Biochemist: What is the target?

Structural biologist: It is a bacterial PIN domain-containing protein, or possibly one domain of it. The site is a patch of helices and loops with hydrophobic side chains bordered by charged ones.

Biochemist: The target sequence is: MILVDTNIIIDFWKQPSEKYKKVFMNEDIAICGIVIAELIHGAKTEKEIKKIIEALDCFTFLNISEKDWFEIGKLLNKLKNKGLNFPFQDGVLSYLAIKNNFAIWTNDKHFDLIQKNIQKLKIYKID

The starting design, a 63-residue minibinder, is: MTPEERAAAIYELKYRVLVAAMFGDSEEEIERTAFRSAEELGLEDSDAEEALAWLRRRRERRR

Computed backbone of the complex, before any changes:
Amino acid sequence: MILVDTNIIIDFWKQPSEKYKKVFMNEDIAICGIVIAELIHGAKTEKEIKKIIEALDCFTFLNISEKDWFEIGKLLNKLKNKGLNFPFQDGVLSYLAIKNNFAIWTNDKHFDLIQKNIQKLKIYKID
Amino acid sequence: MTPEERAAAIYELKYRVLVAAMFGDSEEEIERTAFRSAEELGLEDSDAEEALAWLRRRRERRR
Repeated sequence: MILVDTNIIIDFWKQPSEKYKKVFMNEDIAICGIVIAELIHGAKTEKEIKKIIEALDCFTFLNISEKDWFEIGKLLNKLKNKGLNFPFQDGVLSYLAIKNNFAIWTNDKHFDLIQKNIQKLKIYKID
Repeated sequence: MTPEERAAAIYELKYRVLVAAMFGDSEEEIERTAFRSAEELGLEDSDAEEALAWLRRRRERRR
């Protein structure tokens, strides 16, 4: 299973290329509440919100418990103590990927640096 | 149609149905896409029904 960031979904909707076909047909795609909120926040109309909500039924939702929030905070604090300050959403996605043993599909280079510091983090690479 | 051609057509049918769902199309629109795409691909109505069932099973895993 592959965990996606918000920009992968946005880029798919802008231009659904053949690279998405291989992934979407062969892999289950996971999202978390941060991605849902970012997609809806970026919508310009109620019609877009409705279409976003309908589209989300195609993805596996990863819930975040109170315990998970504590662990996300600890992860980001550990990285900060190494001099690495990442956006909060990167900490959420990194934690969820590690916890579930999923690869992250993203174009954000922040995750390459996180992976160097937390080797359990897997990054999905498309040829 | 060869077995290989049939397998490729079914894969394409499933993808077209999945894309319609991922763009937030209604259930009625997804169904129309399934039956139209099956016809275009030289498949049967039962293949469209199976692609819709496959999509339903995939969506159930979201929960």

How do they meet?

Structural biologist: The binder's first helix lies against target F12, W13, K21, F24 and M25, while its third reaches the region around target D57 and T60. All structures and effects on binding here come from computation, not experiment.

Biochemist: In the opening round, do the binder replacements M22T and D25Q reduce binding?

Structural biologist: Yes, they are predicted to reduce it sharply, leaving no reliable pose. Binder M22, in the first helix, fills a pocket of target F12, F24, C58 and F59, and loop residue D25 forms a salt bridge with target K51. Threonine is shorter and more polar, and glutamine is uncharged, so either could be responsible.

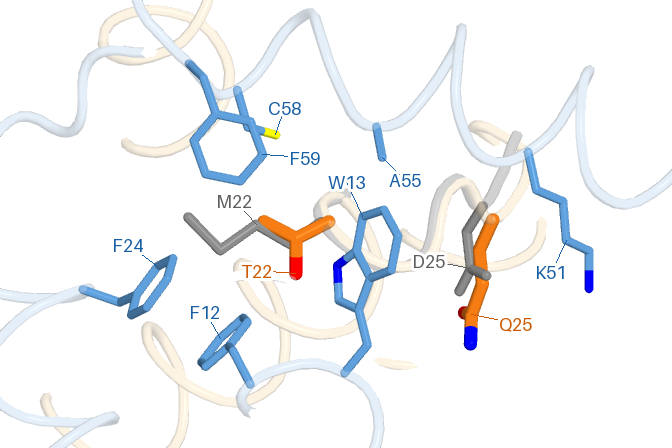
M22T and D25Q near target F12, F24, K51, C58 and F59, with old side chains gray, new ones orange and target residues blue. The close-ups each come from a single predicted structure, whose polar contacts are dashed; some don't hold up in repeat predictions, and the text doesn't count them.

Biochemist: Is the binder improved by E12R with R61T?

Structural biologist: It appears not; predicted binding is far worse, with no dependable placement. Binder E12, in the first helix, pairs with target K21, where arginine would bring two positive charges together. That seems the likelier cause, since R61 in the third helix has no steady target contact.

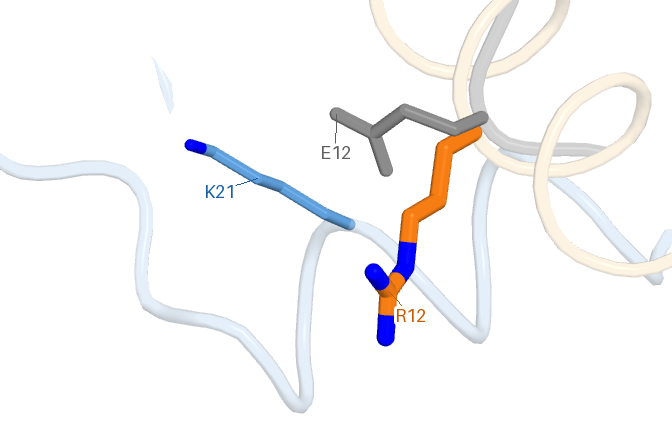
E12R beside target K21.

Biochemist: Do E12L and R62K give the target a stronger partner than the running best?

Structural biologist: No, a much weaker one in the model, and the pose is uncertain. Leucine cannot keep the salt bridge to target K21, while lysine may fit differently where the third helix's R62 rests on target T60. Their effects cannot be separated.

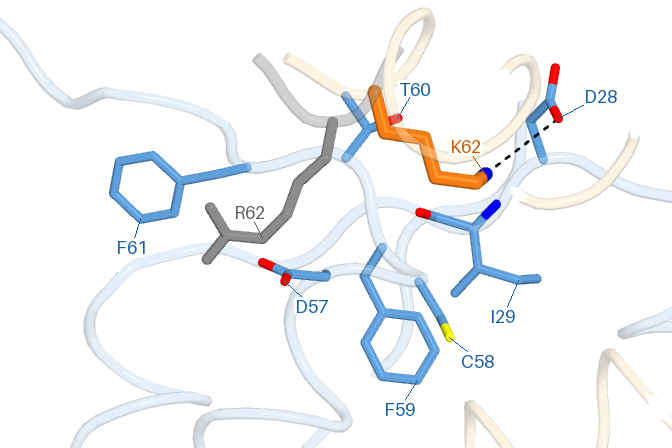
R62K near target D28, F59 and T60.

Biochemist: Does M22V with F23D reduce binding?

Structural biologist: Yes, the prediction is weaker. Valine keeps target F12, C58 and the backbone hydrogen bond to W13, but loses F24 and F59. Binder F23, also in the first helix, lies against target F12, W13 and P16, whereas aspartate only grazes W13 and K51. Small gains at binder Y15 and L18 apparently cannot offset the lost hydrophobic packing.

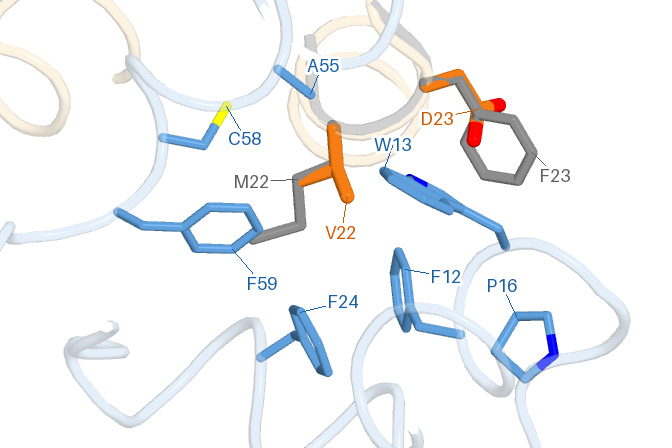
M22V and F23D among target F12, W13, P16, F24 and F59.

Biochemist: Is the design improved by G24A?

Structural biologist: It appears not; computed binding falls steeply, and no convincing pose remains. Binder G24 sits in the loop after the first helix, just brushing target K51, E54 and A55. An added methyl group may crowd them, or the loop may need a backbone shape that only glycine adopts easily.

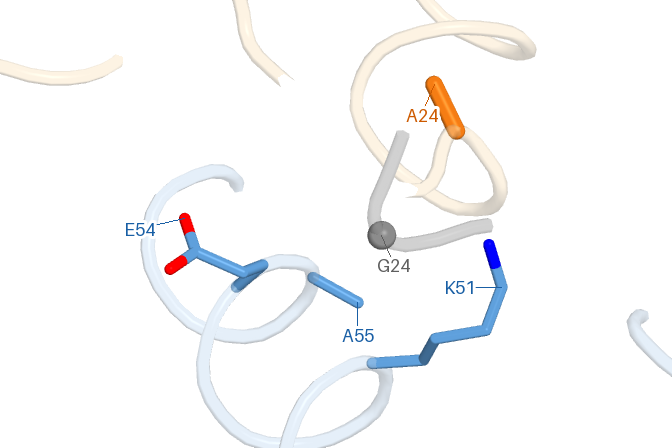
G24A, laid onto the earlier design's pose, near target K51, E54 and A55.

Biochemist: Does F23K make a stronger partner than the running best?

Structural biologist: No, an equivalent one is predicted, so the starting design stays. Lysine gives up target F12 and P16 but still leans on W13, presumably through its carbon chain, and binder V19 picks up P16. An aromatic ring seems dispensable here.

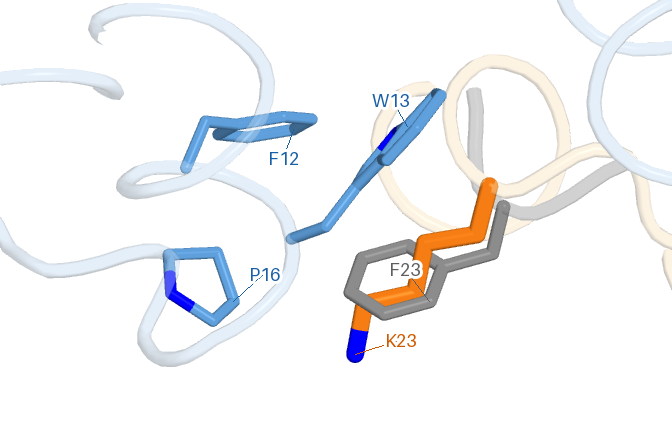
F23K beside target F12, W13 and P16.

Biochemist: Do K14M and G24H reduce binding?

Structural biologist: Yes, greatly in the model, which cannot place the binder with confidence. Binder K14, in the first helix, only skims target M25. Histidine puts a ring where even alanine is poorly tolerated, making it the likelier culprit.

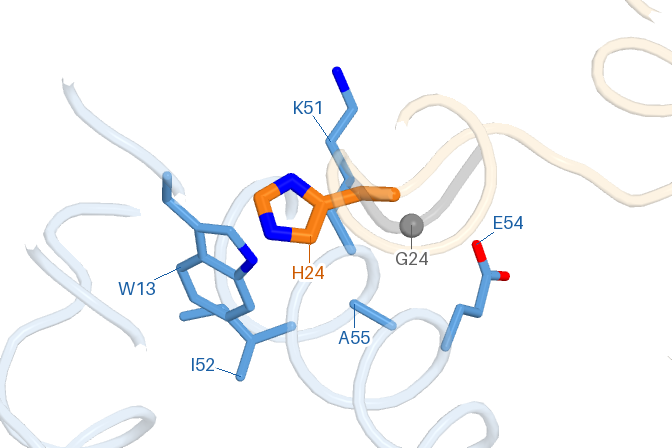
G24H near target W13, K51, E54 and A55.

Biochemist: Is the binder improved by K14L with G24E?

Structural biologist: It appears not; predicted binding worsens severely, without a settled pose. Glutamate might pair with target K51, but it also adds bulk and negative charge near target E54. Losing glycine probably matters more than having leucine near target M25.

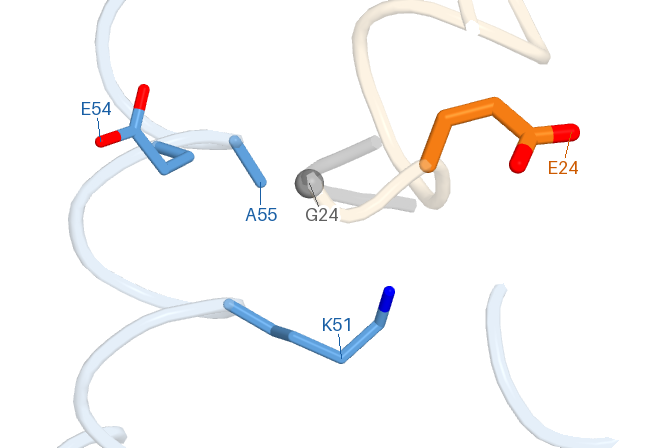
G24E, laid onto the earlier design's pose, near target K51, E54 and A55.

Biochemist: Does A21G give the target a stronger partner?

Structural biologist: No, a comparable one by prediction, and it is not kept. Alanine and glycine at this first-helix position both make only glancing contact with target E54, A55 and C58, so the methyl group seems to contribute little. Binder R59 gains a contact with C58, to no evident benefit.

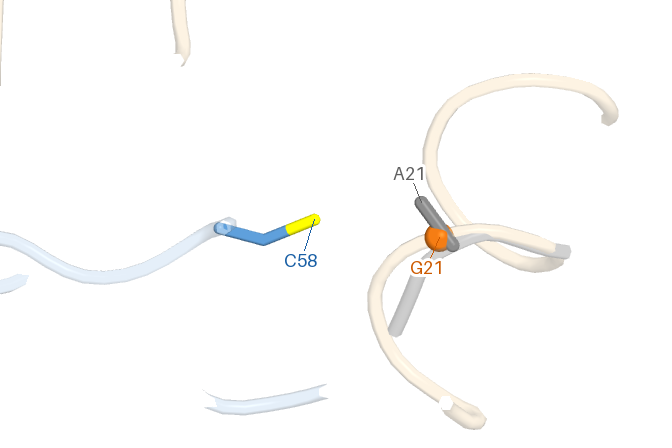
A21G beside target C58.

Biochemist: Does F23V reduce binding?

Structural biologist: No, modelled binding holds, though the running best is unchanged. Valine scarcely reaches target F12 and W13 and loses P16. Elsewhere, binder K14 settles against target M25 and binder Y15 hydrogen-bonds to the target S17 backbone, while binder R59 leaves target D57. These shifts may roughly cancel.

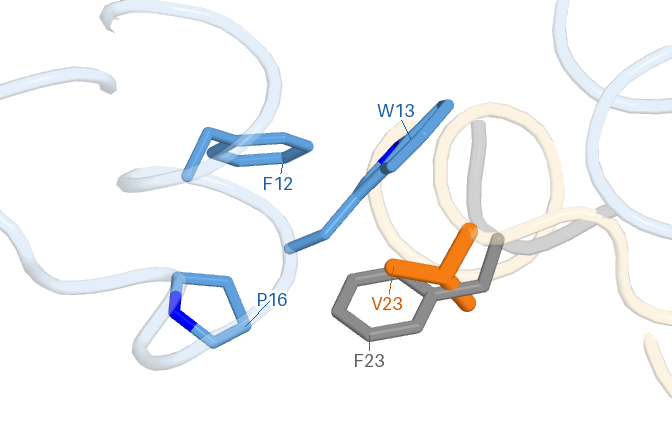
F23V near target F12, W13 and P16.

Biochemist: Is the design improved by Y15W?

Structural biologist: It appears so; predicted binding increases, and this becomes the running best. Tyrosine, in the first helix, rests on target K21 and M25. Tryptophan keeps both and adds target F12, Y20 and F24. Its larger ring system probably covers hydrophobic surface that tyrosine leaves unfilled.

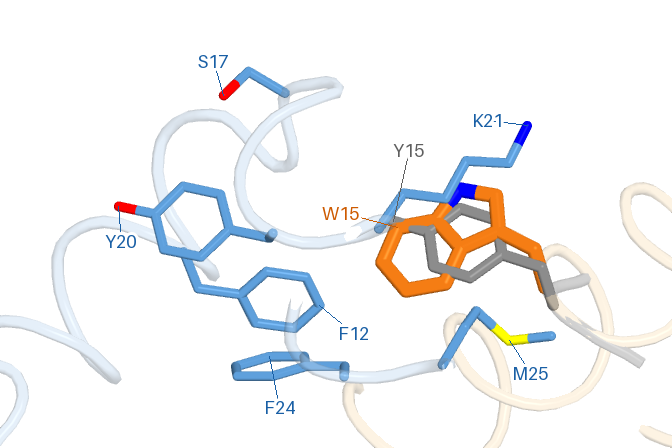
Y15W among target F12, Y20, K21, F24 and M25.

Biochemist: Do E12R and K14P make a stronger partner than the running best?

Structural biologist: No, a far weaker one is expected, with no trustworthy pose. Arginine again replaces the acid paired with target K21. Binder K14 now lies against target M25, and proline could both remove that contact and distort the first helix.

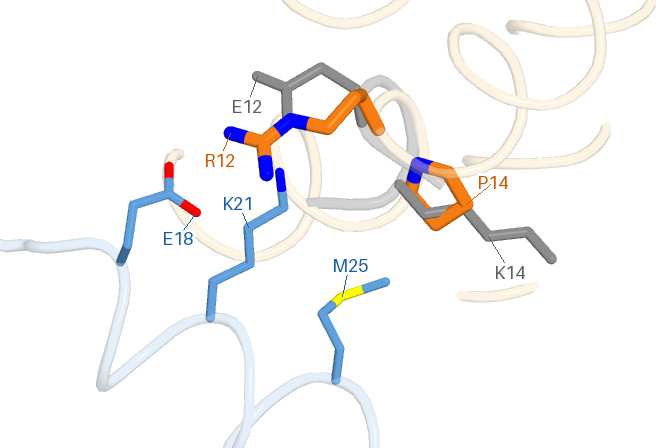
E12R and K14P, laid onto the earlier design's pose, near target E18, K21 and M25.

Biochemist: Do Y11F, E12D and M22I reduce binding?

Structural biologist: Yes, computed binding drops. Yet phenylalanine, in the first helix, still meets target K21 and M25 as tyrosine does, aspartate keeps the bridge to K21, and isoleucine retains methionine's pocket partners. The contacts do not explain this loss.

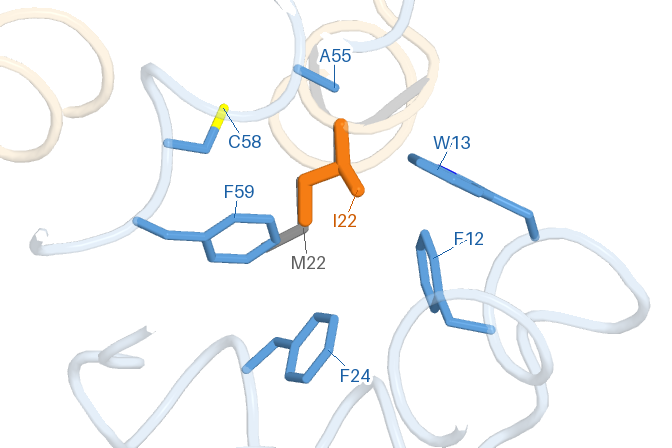
M22I among target F12, F24, C58 and F59.

Biochemist: Is the binder improved by F23V with G24Y?

Structural biologist: It appears not; the prediction is much worse and the placement unreliable. F23V alone is neutral in the starting design, so suspicion falls on tyrosine, whose large ring replaces the glycine close to target K51, E54 and A55.

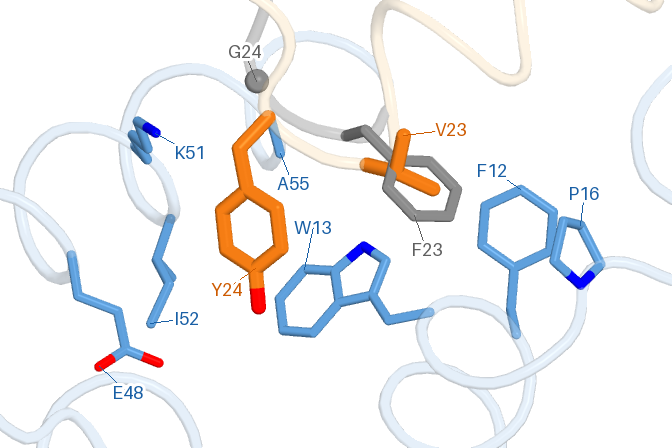
F23V and G24Y near target F12, W13, K51 and A55.

Biochemist: Do V19K, M22L and E39K give the target a stronger partner?

Structural biologist: Yes, a stronger one is predicted, and all three join W15 in the running best. In the first helix, V19 hardly reaches target F12, whereas the longer lysine rests on target P16. Leucine preserves methionine's pocket contacts, perhaps with less flexibility to lose. Position 39, in the second helix, has no steady target contact either way. Binder L18 gains target M25, while W15 loses target Y20. No single replacement can take the credit.

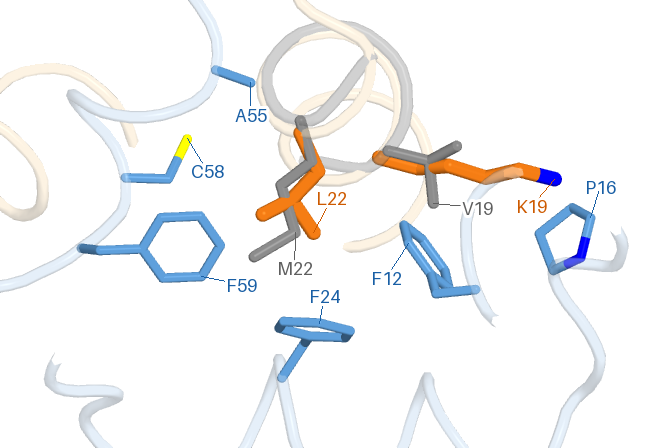
M22L and V19K near target F12, P16, F24, C58 and F59.

Biochemist: Do W15A, L22M and D25F reduce binding?

Structural biologist: Yes, by a wide margin in the model. Alanine keeps only target M25, abandoning F12, K21 and F24. Phenylalanine forfeits the salt bridge to target K51, and binder R62 loses one to target D28. Methionine retains leucine's pocket contacts, so I suspect the missing tryptophan most, though it is not isolated.

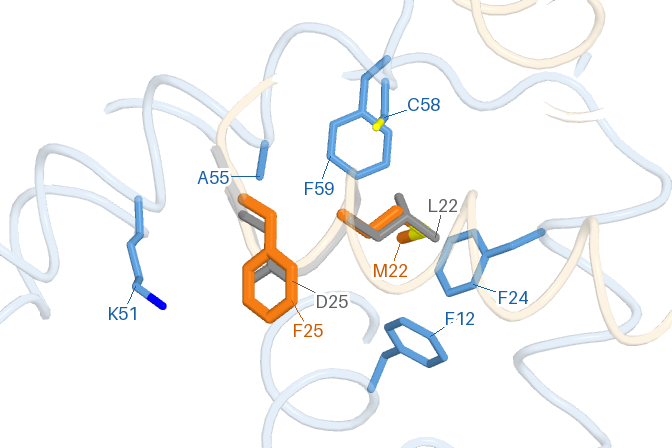
L22M and D25F near target F12, F24, K51, C58 and F59.

Biochemist: Is the design improved by K14R with L22S?

Structural biologist: It appears not; expected binding worsens. Arginine, like lysine, only skims target M25. Serine keeps target F12 and the backbone hydrogen bond to W13 but loses F24, C58 and F59, and binder L18 slips off M25. A small polar side chain probably leaves the pocket underfilled.

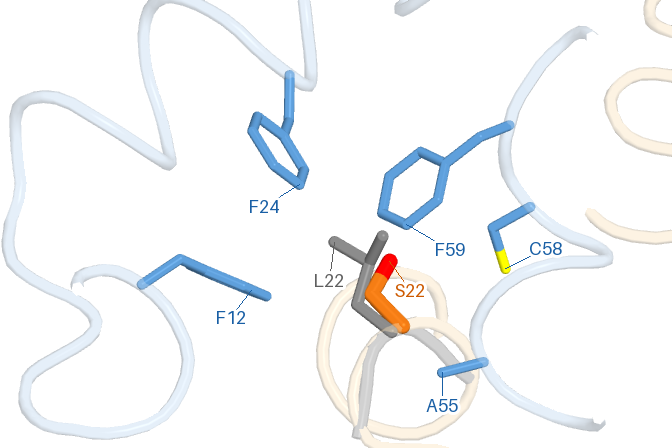
L22S among target F12, F24, C58 and F59.

Biochemist: Do F23L and R59N make a stronger partner than the running best?

Structural biologist: Yes, a stronger one by prediction, and both are carried forward. Leucine keeps phenylalanine's contacts with target F12, W13 and P16. In the third helix, asparagine touches target C58 as well as arginine's partner, D57. Binder W15 gains a hydrogen bond to target E18, and binder R58 one to the target C58 backbone. These may outweigh binder D25 losing its bridge to target K51 and binder E12 nearing the like-charged E18. Which replacement helps is unresolved.

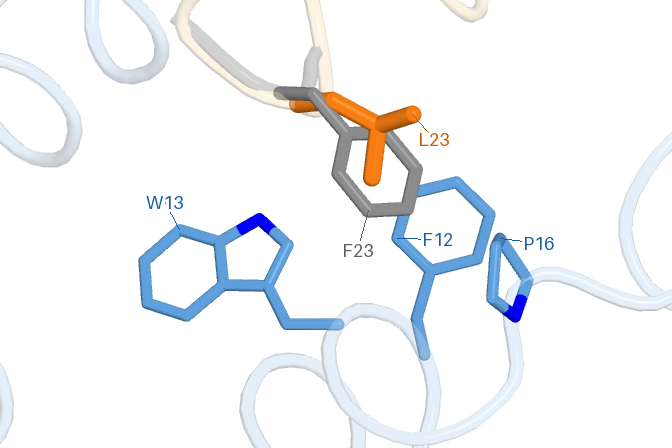
F23L beside target F12, W13 and P16.

Biochemist: Do A21H and R63N reduce binding?

Structural biologist: No, predicted binding holds, and the running best stays. Histidine reaches farther than alanine, packing against target E54 and C58 and hydrogen-bonding to the E54 backbone. At the binder's tail, asparagine gives up R63's salt bridge with target D57. Gain and loss may balance.

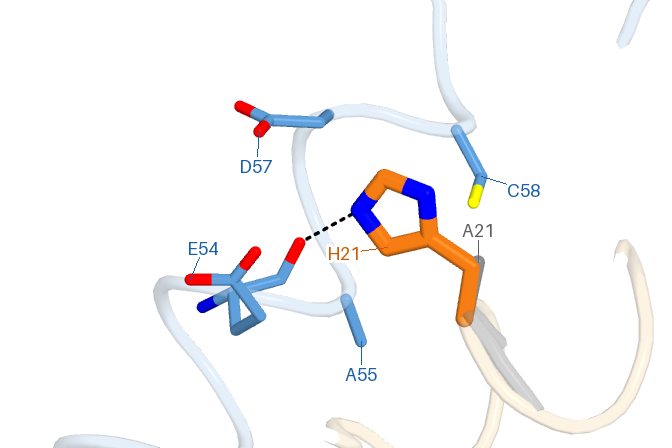
A21H near target E54, A55, D57 and C58.

Biochemist: Which design is best overall?

Structural biologist: The one carrying Y15W, V19K, M22L, F23L, E39K and R59N. It has a confidently modelled interface and is predicted to bind far better than the start. Its sequence is: MTPEERAAAIYELKWRVLKAALLGDSEEEIERTAFRSAKELGLEDSDAEEALAWLRRRNERRR

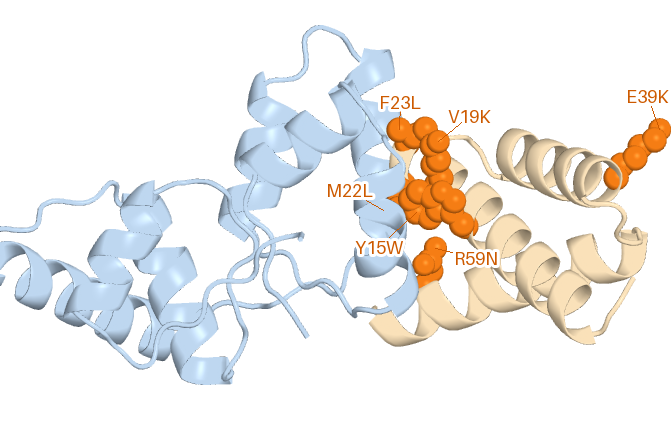
The whole final complex, with the target pale blue, the binder pale orange and side chains that differ from the start as orange spheres.

Biochemist: What does this target want from a binder?

Structural biologist: The predictions favor a hydrophobic face on the first helix. Binder position 15 does best with a large aromatic, tryptophan, spanning target F12, Y20, K21, F24 and M25, supported by binder Y11 and L18. Position 22 suits leucine or methionine in the pocket of target F12, F24, C58 and F59. Position 23 is more forgiving, with leucine in the best design.

Around that core, they favor glutamate at binder position 12, facing target K21, and glycine at 24. On the third helix, binder W54 covers target M25, R58 hydrogen-bonds to the target backbone and N59 rests on target D57 and C58. Binder R62 and the tail's R63 pair with target D28 and D57, respectively.

They disfavor any side chain tried at binder position 24, loss of the acid at 12, alanine at 15, and small or beta-branched residues at 22. Of these warnings, only the one at 24 is backed by a replacement made alone; the others are inferred from combinations.